# A helical minibinder against a DUF1579 domain

The target is a DUF1579 domain-containing protein from a Hyphomicrobiales bacterium. Its site spans several strands and adjoining loops, mixing nonpolar side chains with charged and polar ones.

Target sequence: MTIAGLALTLALWPSAYGGAHAQGSAPFQKLAGQWSGNGTIDLSNGAHEPIRCRAAYDVLEQQNSLQLNIRCAGASYNFDLRASAKHAAGAISGSWSESTRDVAGTISGKADGDRFAVLAKGPSFSANLTLTTRGDRQSVVIQSQEAQTAVKRASISLQRAN

Starting minibinder, 90 residues: MIIKVLINLAFGVGASPDATAEEIVRKVRKLFEELRRNSDELSDEQWEELEDLVRDMEREAAGADSDEEAKEIIIEYRDKLIEVLLDAMR

Structure prediction before any mutation:
């Protein structure tokens, strides 16, 4: 019932006046630059196929946004993935496209510290993507949500390129 | 070659919202012909099964009442084609 109680209440809400805070963090910032590495595609019949990947991330801090290009190659196939993502209050949203197959879709998910957990949707499939970055190393796991799928999972280990 | 075709069937068929069912059917036929030209990994019986599935897909999609119904038919045949190709890898 004193002035001190009112001052504490007002001090506890400076972030409410600014709306939803980015926590002073730009969760995309750690991704910026070039990465390379390898991985495995797991097929639904139990086969494991090696791939080599490069990733490029362009971080636009003023817009809380990320543009990325991930290119991977297997023995007789490749992927050329592009995506645009925005972050607001821990939520991730955006779109993706893959040019070698002319497919596109949406992404939605969450950023939490060094981890992104994202659902990628296309017209006829969906997959969970988990991206974890620790210093100069990055782990990307893409898990199909589809019961009837040729590709169950992709697991990629990346290291920052110098 | 089988894996390239599997991936293209799984992720490339029916993915473009602007493609017509006829365009998607032609894409599936092209994938099958590419597989046939570039692979000798399948038995004659497996080749016949794949050809029958593609022909059935072409016929049923052409007879569909709408583009949307045709696309649903194509997806069902895509899944059957994937099953044959996965089995061929065993």
């Amino acid at each position: 019932m004193t002035i001190a109680g009112l001052a504490l209440t007002l001090a506890l809400w400076p972030s409410a006046y600014g709306g939803a805070h980015a926590q002073g963090s730009a969760p995309f910032q750690k991704l910026a630059g070039q990465w390379s590495g390898n991985g495995t595609i797991d097929l639904s019949n139990g086969a494991h196929e090696p791939i080599r990947c490069r990733a490029a991330y362009d971080v636009l801090e003023q817009q809380n946004s990320l543009q990325l290009n991930i290119r991977c190659a297997g023995a007789s196939y490749n992927f050329d993935l592009r995506a645009s993502a925005k972050h607001a209050a821990g939520a991730i949203s955006g779109s993706w496209s893959e040019s070698t197959r002319d497919v596109a879709g949406t992404i939605s998910g969450k950023a939490d510290g060094d981890r992104f957990a994202v659902l990628a949707k296309g017209p006829s499939f969906s997959a969970n993507l988990t991206l974890t970055t620790r210093g100069d190393r990055q782990s990307v796991v893409i898990q199909s949500q589809e019961a009837q799928t040729a590709v169950k999972r992709a697991s990629i280990s990346l290291q920052r390129a110098n | 070659m089988i894996i390239k075709v599997l991936i293209n069937l799984a992720f490339g068929v029916g993915a473009s919202p602007d493609a017509t069912a006829e365009e998607i059917v032609r894409k599936v036929r092209k994938l099958f012909e590419e597989l046939r030209r570039n692979s000798d990994e399948l038995s004659d019986e497996q080749w016949e099964e794949l050809e029958d599935l593609v022909r059935d897909m072409e016929r049923e999609a052409a007879g569909a009442d709408s583009d949307e119904e045709a696309k649903e038919i194509i997806i069902e045949y895509r899944d059957k084609l994937i099953e044959v190709l996965l089995d061929a890898m065993r």

At the start, binder helix 1 lies against target L43, Y77, F79, R101 and F125, while helix 4 reaches target L43, N45, S124 and A150. All structures and effects described here are computed predictions, with no binding measured. Each design mutates the parent sequence, meaning the best binder so far, and is compared with it.

## Helix 1 and the loop that follows

The first design, K4F, replaces a lysine resting against target Y77. It comes out far behind in the prediction, with no reliable placement on the target. A rigid, uncharged ring may be a poor substitute for flexible lysine here.

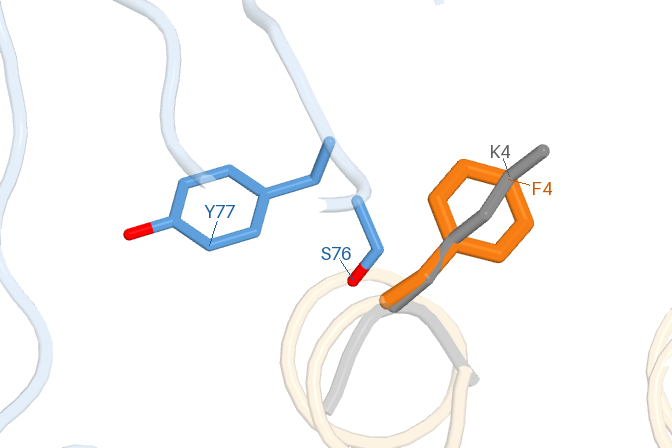
K4F near target S76 and Y77, with the old side chain gray, the new one orange and target residues blue. The close-ups each come from a single predicted structure, whose polar contacts are dashed; the text goes by what most predictions agree on, which may be fewer bonds.

Next, I3F enlarges an isoleucine touching target L43, E49 and Y77, and A15G trims a loop alanine touching target V103 and P123. The modelled interaction gets stronger, and both mutations enter the parent sequence. Binder F3 keeps the old partners and adds target I41 and H48. Binder G15 only skims the surface, but neighboring S16 gains a backbone-to-backbone hydrogen bond with target D102. Broader packing and a more pliable loop could each contribute.

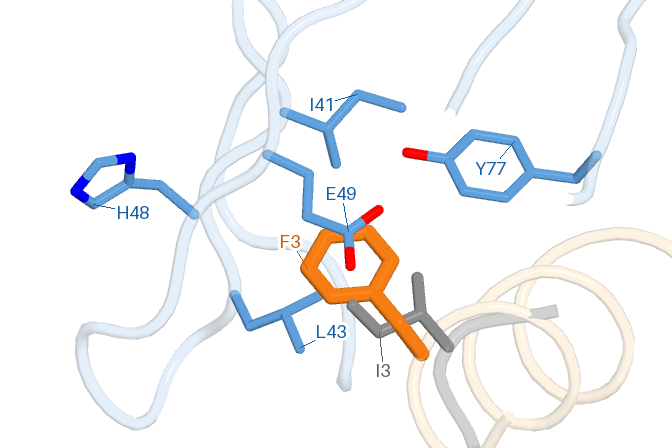
I3F among target I41, L43, H48, E49 and Y77.

I7Q makes polar a residue packed against target I41 and F79, while G14F adds a ring where glycine grazes target P123. Together they are expected to hurt badly, and no dependable complex emerges. Lost nonpolar packing or a crowded loop could be responsible.

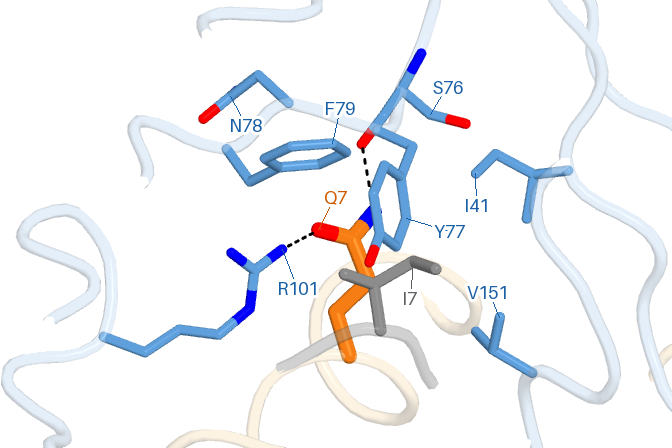
I7Q with nearby target residues, including I41, Y77 and F79.

G12E puts an acid in place of a glycine lightly touching target R101 and V103. The modelled interaction weakens. The glutamate lies against target R101, but the hydrogen bonds from binder S16 and K27 to the backbone of target D102 and R101 disappear. The added side chain probably disturbs the close fit despite its complementary charge.

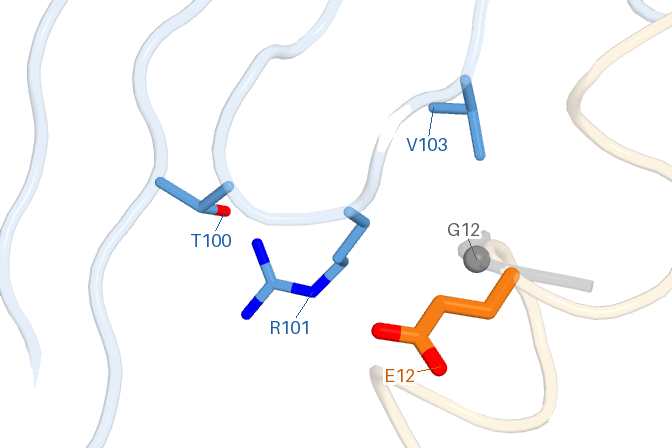
G12E beside target T100, R101 and V103.

G12W changes the same glycine, together with R78V in helix 4, where arginine just reaches target S124. This design falls far behind, without a trustworthy predicted arrangement. Tryptophan may be too bulky, though its effect cannot be separated from the loss of arginine.

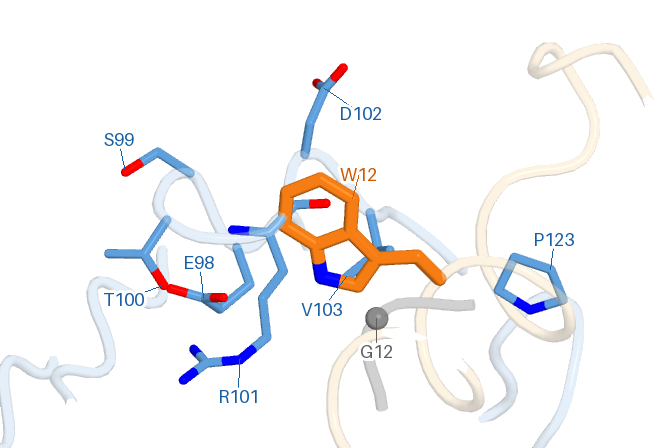
G12W laid onto the earlier design's pose, near target R101, D102, V103 and P123.

S16I and K27E alter the binder residues that hydrogen-bond to the backbone of target D102 and R101, respectively. The pair is expected to hurt. Neither replacement holds a steady target contact. Glutamate cannot donate lysine's hydrogen bond, and isoleucine may reshape the loop.

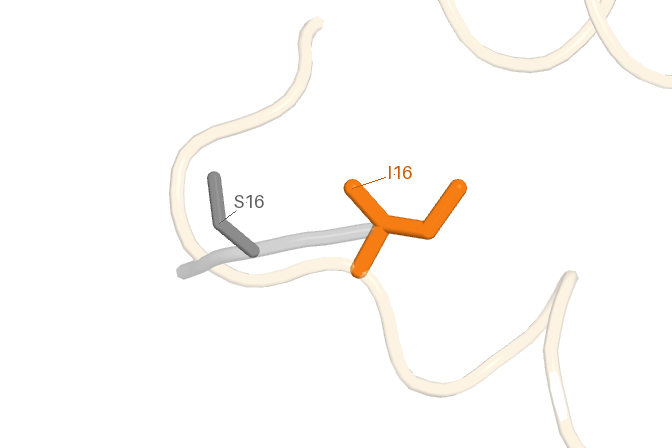
S16I, with the old binder laid onto the new pose and no target residue close enough to draw.

## Helices 1 and 4 along the target's loops

L6Q replaces a leucine lying on target A150, and E83L a glutamate in marginal contact with target Q148. The prediction is much poorer and leaves the binder's position uncertain. Losing the nonpolar contact is a plausible cause, but neither mutation is tested alone.

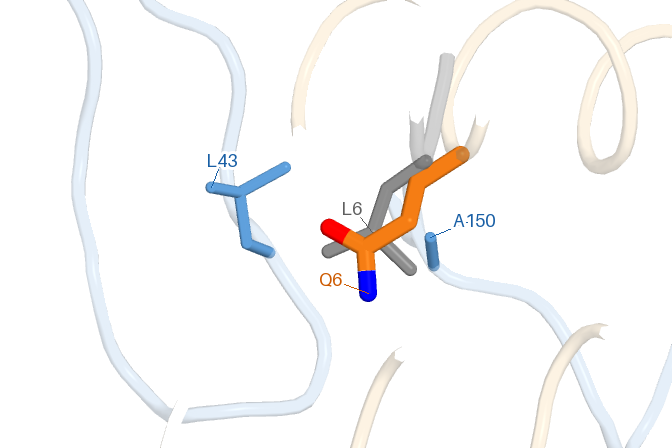
L6Q near target L43 and A150.

R78L changes only the arginine that brushes target S124. The modelled interaction gets far weaker, with no well-defined binding mode. So faint a contact does not explain so large a loss.

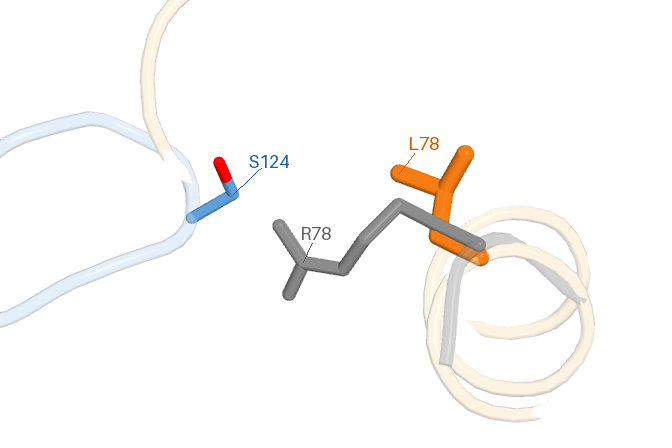
R78L laid onto the earlier design's pose, beside target S124.

N8M replaces an asparagine hydrogen-bonded to target R101, and G15M a glycine skimming target D102, V103, A104 and P123. The prediction puts this design far behind and cannot place it reliably. Methionine may forfeit a useful polar bond at the first position, crowd the loop at the second, or both.

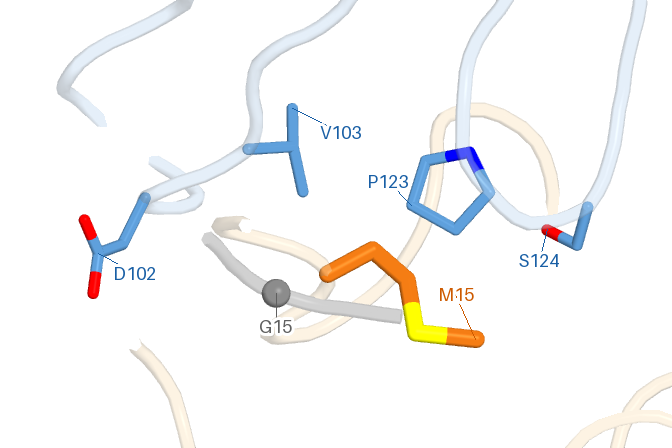
G15M near target D102, V103, P123 and S124.

R78F offers target S124 an aromatic ring in place of arginine. It is expected to hurt greatly, and the docking is uncertain. Taken with the leucine result, this suggests that arginine's charge or polarity matters, perhaps to the binder's own structure.

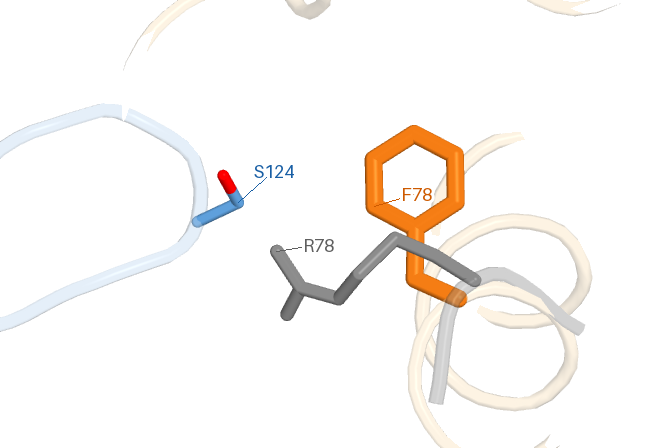
R78F laid onto the earlier design's pose, beside target S124.

M89V shortens a methionine resting on target L43. The prediction is essentially unchanged, and the parent sequence keeps methionine. Valine only grazes target L43, N45 and A47, while binder F3 gains target A47 and binder I7 shifts from target I41 to Y77. This end of helix 4 seems to tolerate lighter packing.

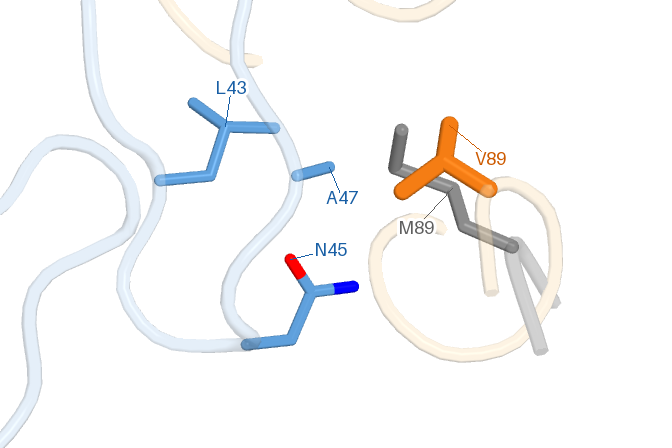
M89V beside target L43, N45 and A47.

## The nonpolar face of helix 1

F3H substitutes a polar ring for the phenylalanine spanning target I41, L43, H48, E49 and Y77. The modelled interaction weakens sharply. Histidine keeps only target E49, to which it hydrogen-bonds, and binder L86 and M89 lose target L43. A polar bond apparently cannot replace broad nonpolar coverage.

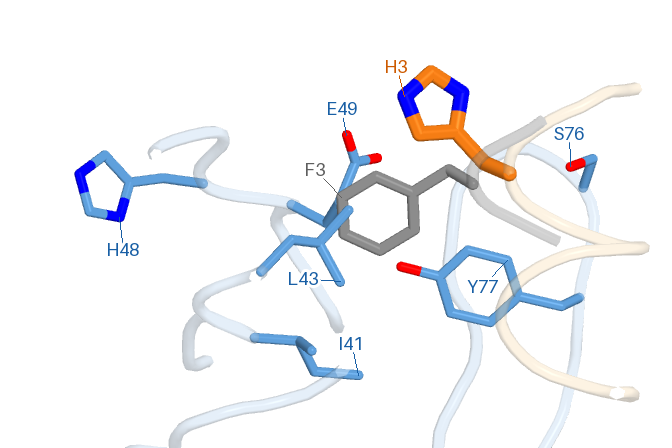
F3H among target I41, L43, H48, E49 and Y77.

F11I exchanges a ring lying against target F125 and V151 for a smaller, branched side chain. The design comes out ahead in the prediction and becomes the parent sequence. Isoleucine keeps target F125, gives up V151, and reaches F79 and R101. Its shape may let the helix settle better against the strands.

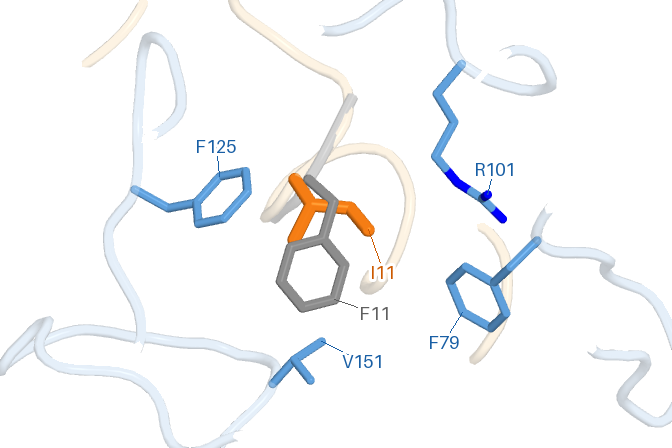
F11I among target F79, R101, F125 and V151.

## Around target R101 and S124

G12F and R78Q replace the glycine close to target R101 and V103 and the arginine just touching target S124. Predicted binding is far weaker, with no credible placement. This fits the idea of limited room at binder position 12, although the glutamine could also be responsible.

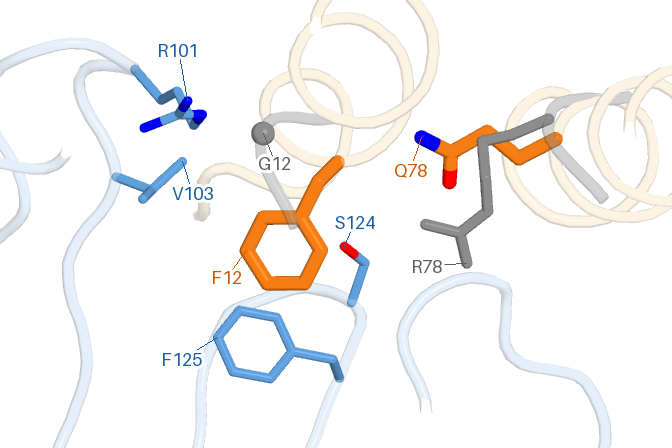
G12F and R78Q laid onto the earlier design's pose, near target R101, V103, S124 and F125.

N8D puts a charge where asparagine hydrogen-bonds to and rests against target R101, while I75Y enlarges a residue that hardly reaches target S124. The combination is expected to help, and both mutations join the parent sequence. Aspartate forms a salt bridge with target R101 and tyrosine packs against target S124, which loses a hydrogen bond to the backbone of binder V13. Either new contact could account for the gain.

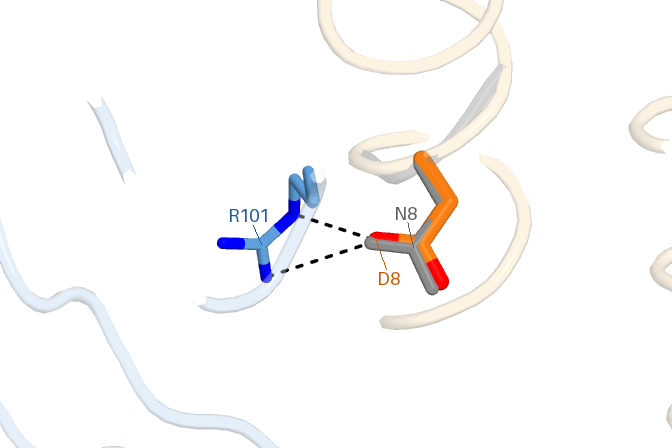
N8D beside target R101.

## Beside target Y77

K4Y replaces the lysine on target Y77, and G15R the loop glycine skimming target D102 to A104 and P123. The modelled interaction becomes much weaker, and no convincing complex forms. Both mutations echo earlier ones: a ring at binder position 4 and possibly too much bulk at 15.

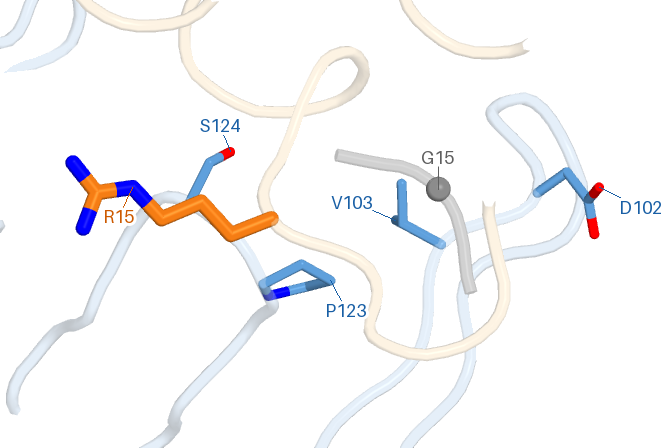
G15R laid onto the earlier design's pose, near target D102, V103, P123 and S124.

K4Q swaps that lysine on target Y77 for a flexible, neutral side chain. It comes out behind in the prediction. Glutamine still rests on the tyrosine, so the contacts do not explain the loss; lysine's charge or length may matter.

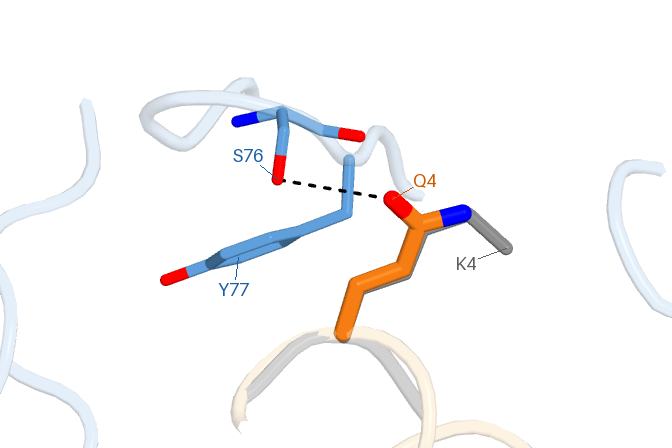
K4Q beside target S76 and Y77.

K4F with R78S changes both the lysine against target Y77 and the arginine near target S124. This design is expected to hurt severely, and its placement is unreliable. K4F was already damaging alone in the starting binder, so the serine's share is unknown.

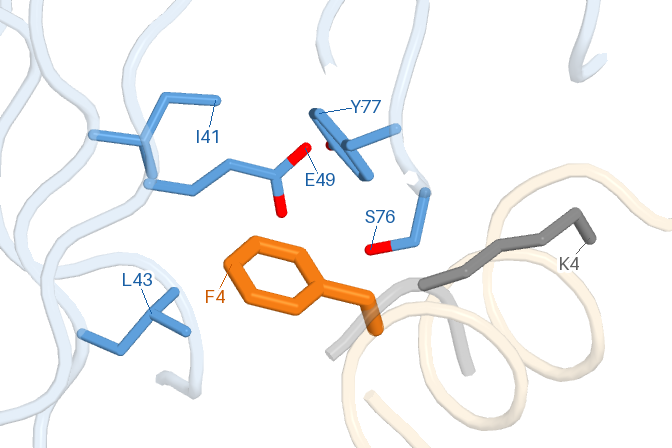
K4F with target I41, L43, E49, S76 and Y77.

## The whole interface

The best design carries I3F, N8D, F11I, A15G and I75Y. It comes out far ahead of the start, with a confidently predicted interface.

Final sequence: MIFKVLIDLAIGVGGSPDATAEEIVRKVRKLFEELRRNSDELSDEQWEELEDLVRDMEREAAGADSDEEAKEIIYEYRDKLIEVLLDAMR

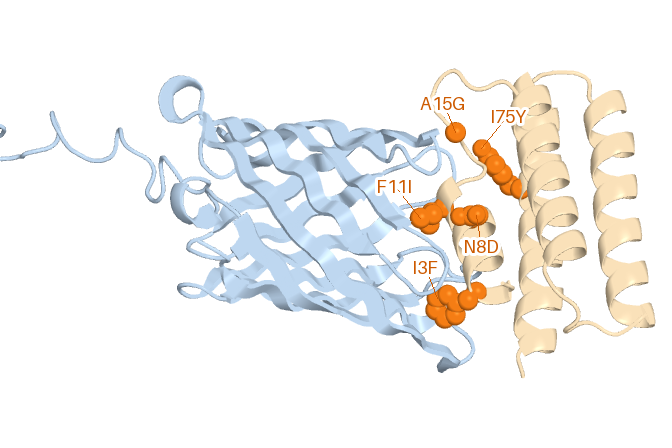
The final complex, with the target pale blue, the binder pale orange and side chains that differ from the start as orange spheres.

The predictions favor a nonpolar face on binder helix 1: phenylalanine at 3 across the patch around target I41, L43 and Y77, leucine at 6 on target A150, isoleucine at 7 on target Y77 and F79, and isoleucine at 11 against target R101 and F125. On helix 4, binder I82 meets target A150, and binder L86 and M89 cover target L43, with valine tolerated at 89.

Around target R101 and D102, the favored design uses a salt bridge from binder D8 and hydrogen bonds from binder K27 and S16 to the target backbone. Binder D8 is supported only together with Y75, which lies on target S124, and the gain with binder G15 is seen only alongside F3.

The predictions also favor keeping binder K4 and R78, and glycine at 12 and 15. They argue against histidine at 3, phenylalanine or glutamine at 4, glutamate at 12 and nonpolar residues at 78. Polar residues at 6 and 7 and large side chains at 12, 14 and 15 also look unfavorable, though that evidence comes from paired mutations.